Engineer: The surface this binder covers is mostly helical, with greasy side chains interspersed with lysines and arginines. It belongs to a bacterial methylamine utilisation protein MauE domain-containing protein, and the binder is an 84-residue minibinder.

Target sequence: MQRESVTPRPSQKHALRLAALLLGAGTMHFAAPKFFDSTVPTQLPGDARTYTYVSGVAELAIGTALAVPRTRRLGGGLAALLFVAVFPANINMAADWLKSPKTTTVQKTGALLRLPLQIPLVTEALKARRHA

Starting binder sequence: NIITALHAIFAGEFKRQQGVVAASGKVAAEKRKAAEDAKKNNDPPDEIEKAEKEFAEAEDEHQNDIQYLPFLAQMLLELVILLP

Computed backbone of the complex, before any changes:
């Protein structure tokens, strides 16, 4: 049939960059779990380590889904949900660092700056889903 | 742009923090050895307790220094996503 699409194929760079981020971050959960343990709110039941390892597996799975063209659309949606879901942990960490006398002003500032930077990560995940 | 500047700042901070971690790790190892030696030499109980407290404080500081590295690594990865 001669119904032609003139729409250019979208770049997949957003998806591949996010895949690299999630595979890297997921790997760090197993290589350096103590930092991630400290971000888990104490109100949650069970060991912080369990949440760290489960979220690490989830990040590796979502990163793989983004890397594979067949699952990229699903991976983008799941990455957006993941970035929203981890925001309470990032808020918890920032609150802890602001209250701690052991963290420097640079550390406190970095934790606070990271919170608004999470918003573009969600929009990048949604872009990856749209362009998949 | 601002993302490139932030990336450069936190990359420099990561390097500086690696040095801080190395330095506090050496201090903790020295305090650990002092506490172990105090027990081995049968020093007075109050001196053993003091050496153990000094080691615990040095180890806590070293662990706090270590925890900043994964934060910086993750921040750098996220900033790379946002580079033009």

Analyst: All the structures and binding outcomes here are computed from models of the two proteins together, rather than measured. Each trial makes substitutions in the binder and is compared with the parent, meaning the best design so far.

Engineer: Is Gln63Thr/Gln67Met predicted to bind less well than the starting design?

Analyst: No, comparable binding is predicted, so the parent stays. Both positions lie in the binder's second helix. Met67 rests against the target's Lys34 and Phe35, which the glutamine only grazes, while Thr63 loses a faint touch on Lys34.

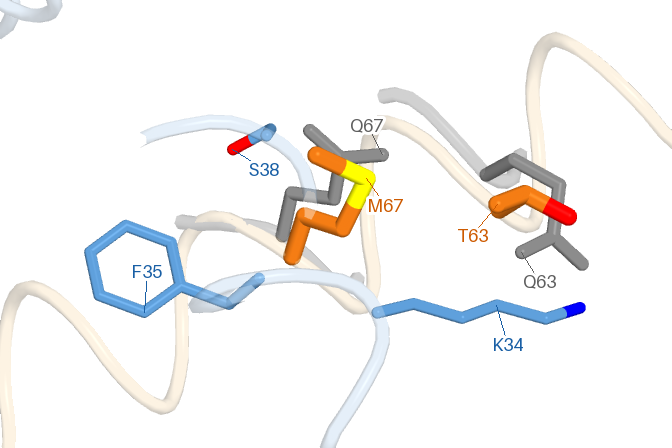
Gln67Met and Gln63Thr near target Lys34, Phe35 and Ser38, with old side chains gray, new ones orange and target residues blue. The close-ups each come from a single predicted structure, whose polar contacts are dashed; the text counts only contacts that most of the models share.

Engineer: How does Phe71Met/Leu79Trp, further along that helix, fare?

Analyst: It is predicted to fare worse. The parent's Phe71 nestles among target Phe35, Met93, Trp97, Gly110, Ala111 and Arg114, whereas Leu79 just brushes target Leu117. Losing the ring is a plausible cause, but the variant cannot be placed reliably on the target, so its contacts are unknown.

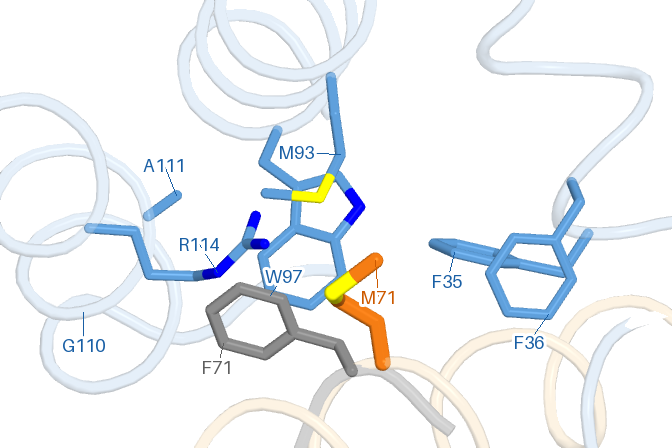
Phe71Met among target Phe35, Met93, Trp97 and Arg114.

Engineer: Is Gln74Leu/Val80Glu a neutral change?

Analyst: No, it is predicted to be beneficial, and it becomes the parent. In the second helix, Gln74 lies against target Arg114; leucine instead meets target Ala25, Met28 and Phe36, a nonpolar patch suited to a hydrocarbon side chain. Position 80 only skims target Arg17 either way, so I suspect the leucine, though the substitutions aren't separated.

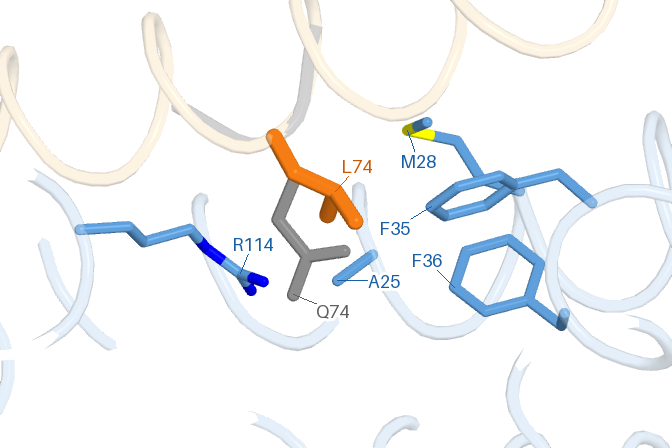
Gln74Leu with target Ala25, Met28, Phe36 and Arg114.

Engineer: How does Gln63Leu/Leu74Tyr affect the thermodynamic favourability of binding?

Analyst: It goes down in the prediction. Leu63 finds no lasting contact. Tyr74 keeps the leucine's partners and also reaches target Arg114, but a larger ring with a polar hydroxyl may fit that patch less comfortably.

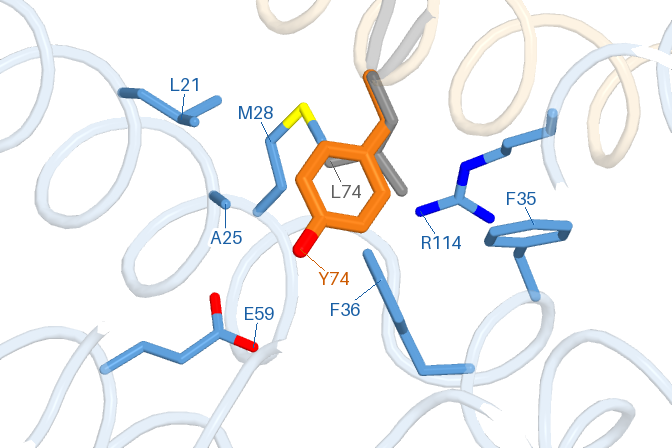
Leu74Tyr with target Ala25, Met28, Phe36 and Arg114.

Engineer: Can you tell me whether Leu79His/Ile81Trp improves or worsens predicted binding?

Analyst: It worsens predicted binding. His79 lies on target Leu117, as the parent's leucine does. Near the helix's end, Ile81 contacts target Arg17, Leu18, Leu21, Leu121 and Glu124. Tryptophan loses Leu21 and a backbone hydrogen bond to Arg17, and binder Leu82 leaves target Pro120, suggesting that the bulk displaces this end.

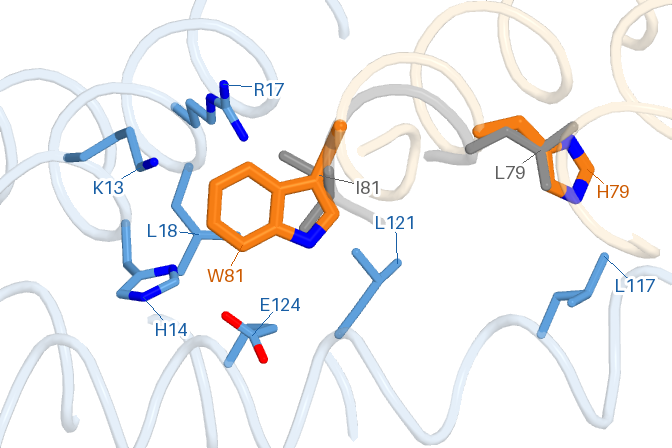
Ile81Trp and Leu79His with target Arg17, Leu18, Leu117 and Leu121.

Engineer: Is Phe71Tyr/Glu78Thr predicted to bind less well than the parent?

Analyst: Yes, less well, by prediction. Tyr71 hydrogen-bonds to the target backbone at Gly110 and Ala111 but no longer rests on Arg114. Two turns along, Thr78 gives up the glutamate's salt bridge to target Arg114 and its contact with Leu21. Either burying a hydroxyl or losing the charge pair could be responsible.

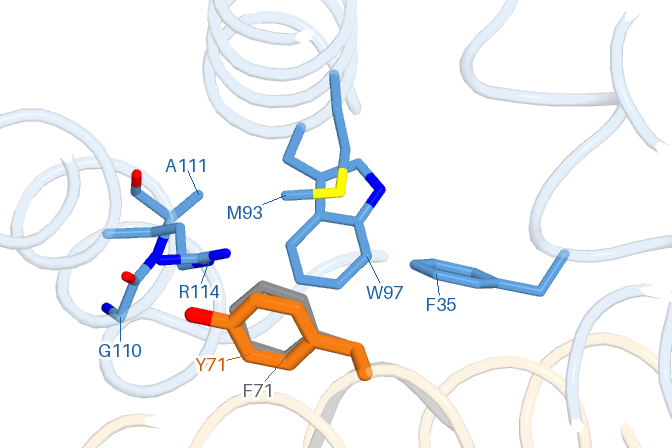
Phe71Tyr with target Phe35, Trp97, Gly110 and Ala111.

Engineer: Is weaker binding expected from Tyr68Phe/Glu78Gln?

Analyst: Yes, weaker binding is expected. Phe68 retains the tyrosine's contacts with target Trp97 and Gln107 and adds Thr103. Gln78 keeps its packing but trades the salt bridge for hydrogen bonds to target Arg114 and Gln118. Since glutamine is nearly glutamate's shape, the charge may matter, although the missing tyrosine hydroxyl could too.

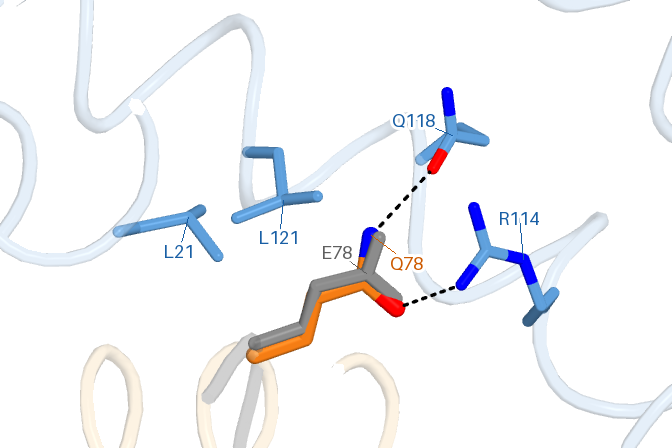
Glu78Gln with target Leu21, Arg114, Gln118 and Leu121.

Engineer: How does Leu77Val/Glu78Asp fare?

Analyst: About equally in the prediction, so neither substitution is kept. Val77 still reaches target Leu21. Asp78 loses that leucine but preserves the salt bridge with target Arg114, which fits the idea that charge matters more than length here.

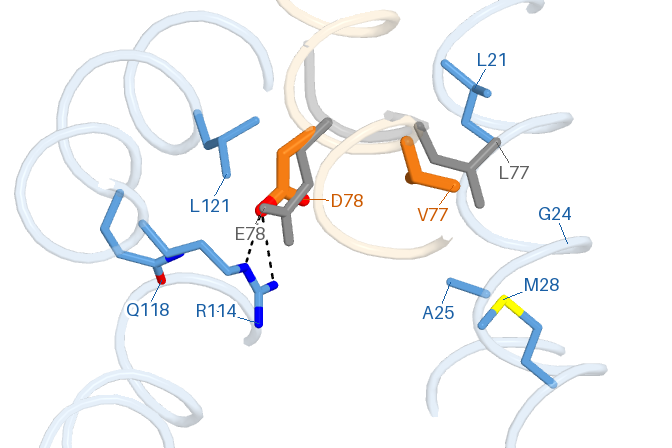
Glu78Asp and Leu77Val with target Leu21, Arg114 and Leu121.

Engineer: Is Phe71Ser/Leu77Glu neutral as far as binding goes?

Analyst: No, it is predicted to be detrimental. Of the phenylalanine's target partners, the small serine retains only Phe35 and Trp97, probably leaving the pocket underfilled. Glu77 still lies against target Leu21, but puts a charge beside a greasy side chain, which may add to the cost.

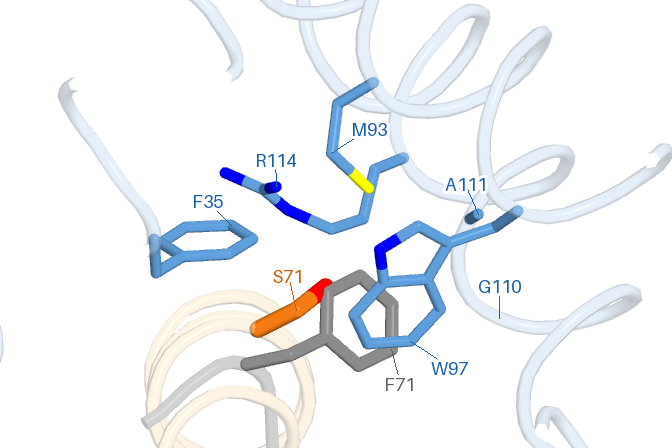
Phe71Ser with target Phe35, Met93, Trp97 and Ala111.

Engineer: What happens to the favourability of binding with Leu74Phe/Leu83Ile?

Analyst: The computed favourability goes down. Phe74 touches the same target residues as leucine, so those contacts don't explain it, though both rings tried here accompany a decline. In the binder's terminal loop, Ile83 loses the backbone hydrogen bond to target Arg17, another possible cause.

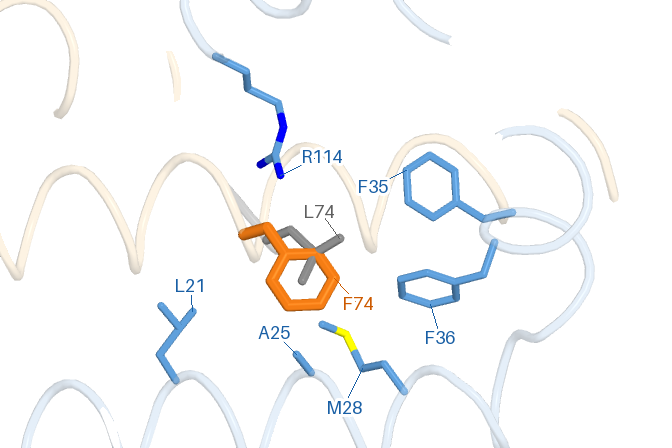
Leu74Phe with target Ala25, Met28 and Phe36.

Engineer: Does Glu13Arg/Glu80Gln improve or worsen predicted binding?

Analyst: Neither; it looks neutral in the model, and the parent stays. Position 13, in the binder's first helix, only grazes target Val106 before and after, as position 80 does target Arg17. Such peripheral sites seem tolerant of changes in charge.

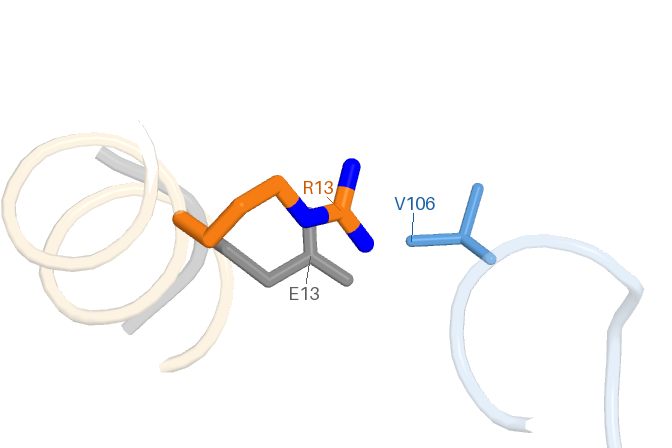
Glu13Arg beside target Val106.

Engineer: Is the Gln67Asn/Pro70Val variant expected to bind less well?

Analyst: No, it is predicted to bind better, and it becomes the parent. Where glutamine makes only glancing contact, Asn67 rests on target Phe35 and hydrogen-bonds to its backbone. Val70 keeps the proline's contact with Phe35 and adds target Phe36. Valine also restores a backbone NH, which may steady the helix. Either substitution, or both, could supply the gain.

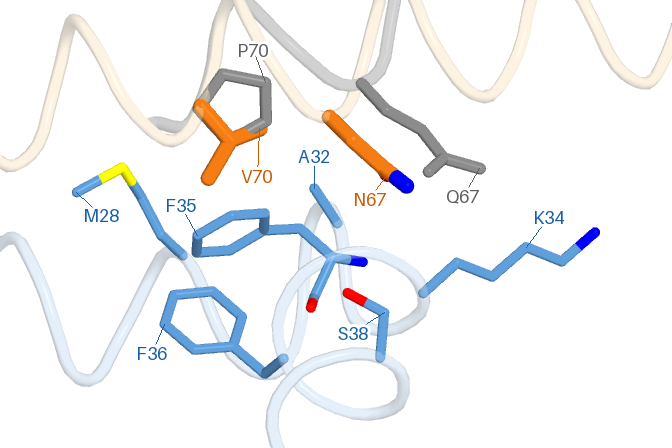
Pro70Val and Gln67Asn with target Lys34, Phe35 and Phe36.

Engineer: Would Gln63Trp/Tyr68Ser be expected to bind less well than this new parent?

Analyst: Yes, weaker binding is predicted. Trp63 lies against target Lys34, as the parent's glutamine now does. Ser68 hydrogen-bonds to target Gln107 but no longer reaches Trp97, so lost ring-against-ring packing seems the likelier reason.

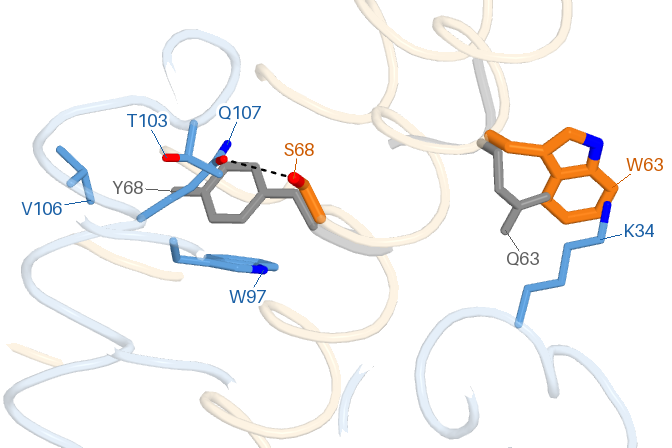
Tyr68Ser and Gln63Trp with target Lys34, Trp97 and Gln107.

Engineer: How does Asn67Phe/Ile81Met compare with the parent?

Analyst: It fares far worse in the prediction. Phe67 spreads over target Lys34, Phe35 and Ser38, but its side chain cannot make the asparagine's hydrogen bond, and binder Val70 slips off target Phe36. Met81 loses target Leu121 and the backbone hydrogen bond to Arg17. Disturbing both ends of the contact surface may explain the size of the drop.

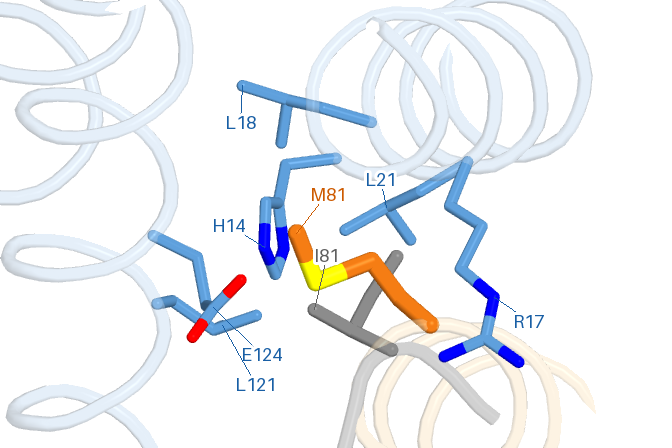
Ile81Met with target Arg17, Leu18, Leu21 and Leu121.

Engineer: Is Tyr68His/Glu80Trp a neutral change?

Analyst: Yes, it is predicted to be neutral, and isn't carried forward. His68 keeps a ring against target Trp97 and hydrogen-bonds to Gln107. Trp80 settles on target Arg17 and Ala20, with a backbone hydrogen bond to the arginine, while binder Glu78 loses the parent's hydrogen bond to target Gln118. Added contacts need not bring a net gain.

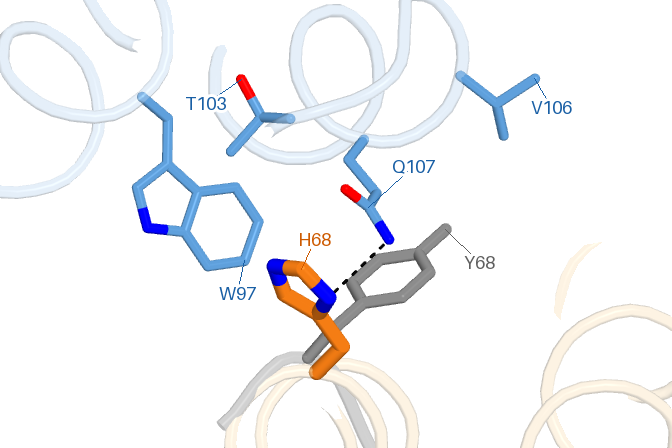
Tyr68His with target Trp97 and Gln107.

Engineer: How is the favourability of binding affected by Tyr68Phe/Glu78Arg?

Analyst: It is predicted to go down. Phe68 keeps the tyrosine's partners, but Arg78 replaces the salt bridge with a positive charge close to target Arg114, and binder Asn67 loses its hydrogen bond. Repulsion is a natural explanation, although Tyr68Phe never appears without a change at 78, so it can't be cleared.

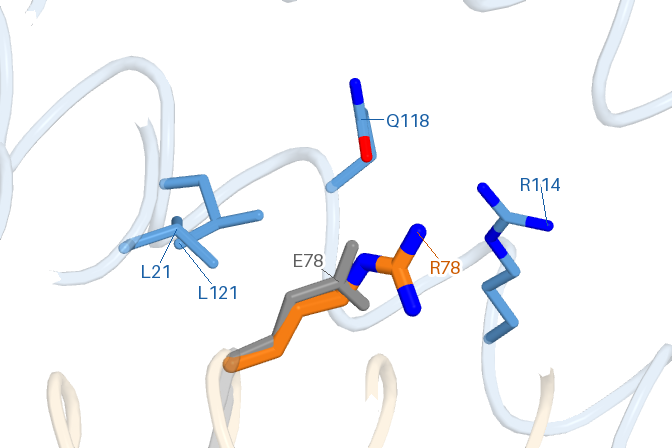
Glu78Arg with target Arg114, Gln118 and Leu121.

Engineer: Can you tell me whether Gln63Glu/Ile81Glu helps or hurts?

Analyst: Neither; predicted binding is similar, and the parent stays. Glu63 gains a salt bridge with target Lys34. Glu81 retains much of the isoleucine's packing and hydrogen-bonds to the backbone of target Leu18, but sits near the target's like-charged Glu124. Binder Leu74 also leaves target Ala25 and Met28. Gains and losses may cancel.

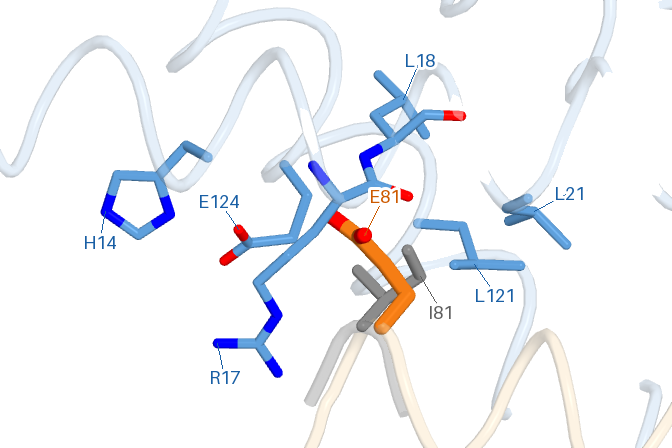
Ile81Glu with target Arg17, Leu18 and Glu124.

Engineer: Is Met75Phe/Ile81Val predicted to bind less well than the parent?

Analyst: No, it is predicted to bind better, and both substitutions are kept. In the second helix, Met75 touches target Gly110 and Arg114; phenylalanine spans Leu113, Arg114 and Leu117, where the leucines offer its ring a greasy surface. Val81 keeps the isoleucine's packing partners without the backbone hydrogen bond, so that bond appears dispensable. Binder Leu82 also gains target Leu117 and Leu121. The credit belongs to the pair.

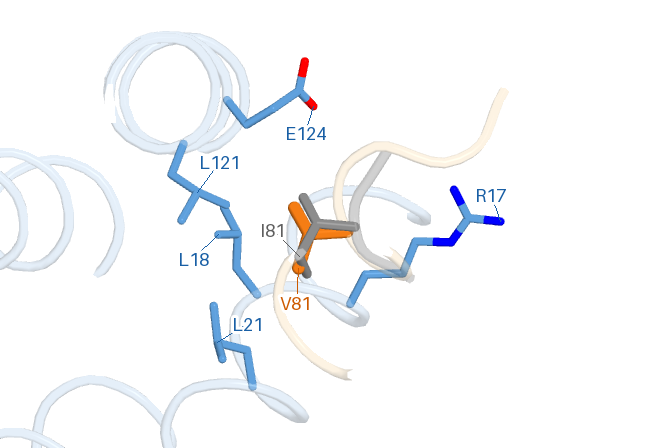
Ile81Val with target Arg17, Leu18, Leu21, Leu121 and Glu124.

Engineer: How does Glu80Tyr/Leu83Lys fare?

Analyst: About equally in the prediction, so the parent stays. Tyr80 leans on target Arg17 more fully than glutamate does. Lys83 preserves the hydrogen bond to that arginine, which comes from the binder's backbone and so need not depend on leucine.

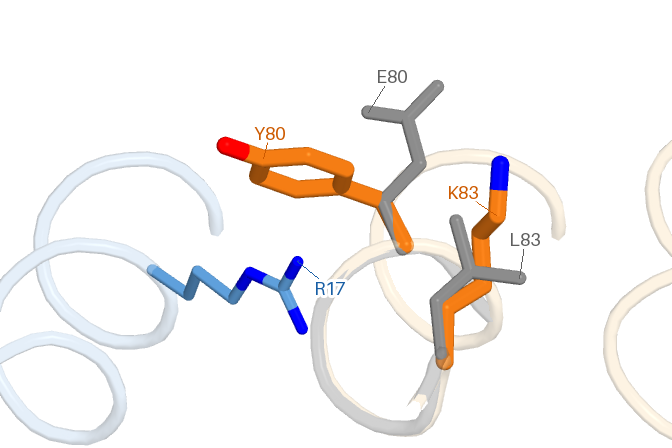
Leu83Lys and Glu80Tyr beside target Arg17.

Engineer: Which design comes out best overall?

Analyst: The one carrying Gln67Asn/Pro70Val/Gln74Leu/Met75Phe/Val80Glu/Ile81Val. It is predicted to bind far better than the start, and its interface is modelled with confidence.

Its sequence is: NIITALHAIFAGEFKRQQGVVAASGKVAAEKRKAAEDAKKNNDPPDEIEKAEKEFAEAEDEHQNDINYLVFLALFLLELEVLLP

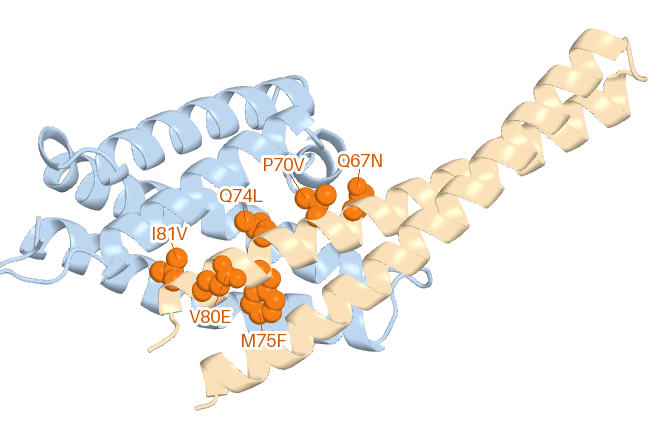
The whole final complex, with the target pale blue, the binder pale orange and side chains that differ from the start as orange spheres.

Engineer: So what does this target want from a binder?

Analyst: The predictions favour a helix with a mostly nonpolar face and a few well-placed polar groups, though paired substitutions make each preference an inference. At its centre they favour binder Phe71 in the pocket around target Phe35, Met93 and Trp97, a ring such as tyrosine or histidine at 68 against Trp97, and glutamate or aspartate at 78 opposite target Arg114.

Around that core, they favour binder Asn67 and Val70 along target Phe35 and Phe36, binder Leu74 on target Ala25 and Met28, binder Phe75 across target Leu113 and Leu117, and a compact branched residue at 81 among the target's leucines. Binder positions 13 and 80 look permissive.

They argue against replacing the binder's Phe71, a neutral or positive residue at 78, serine at 68, rings at 74, and probably phenylalanine at 67 or tryptophan or methionine at 81.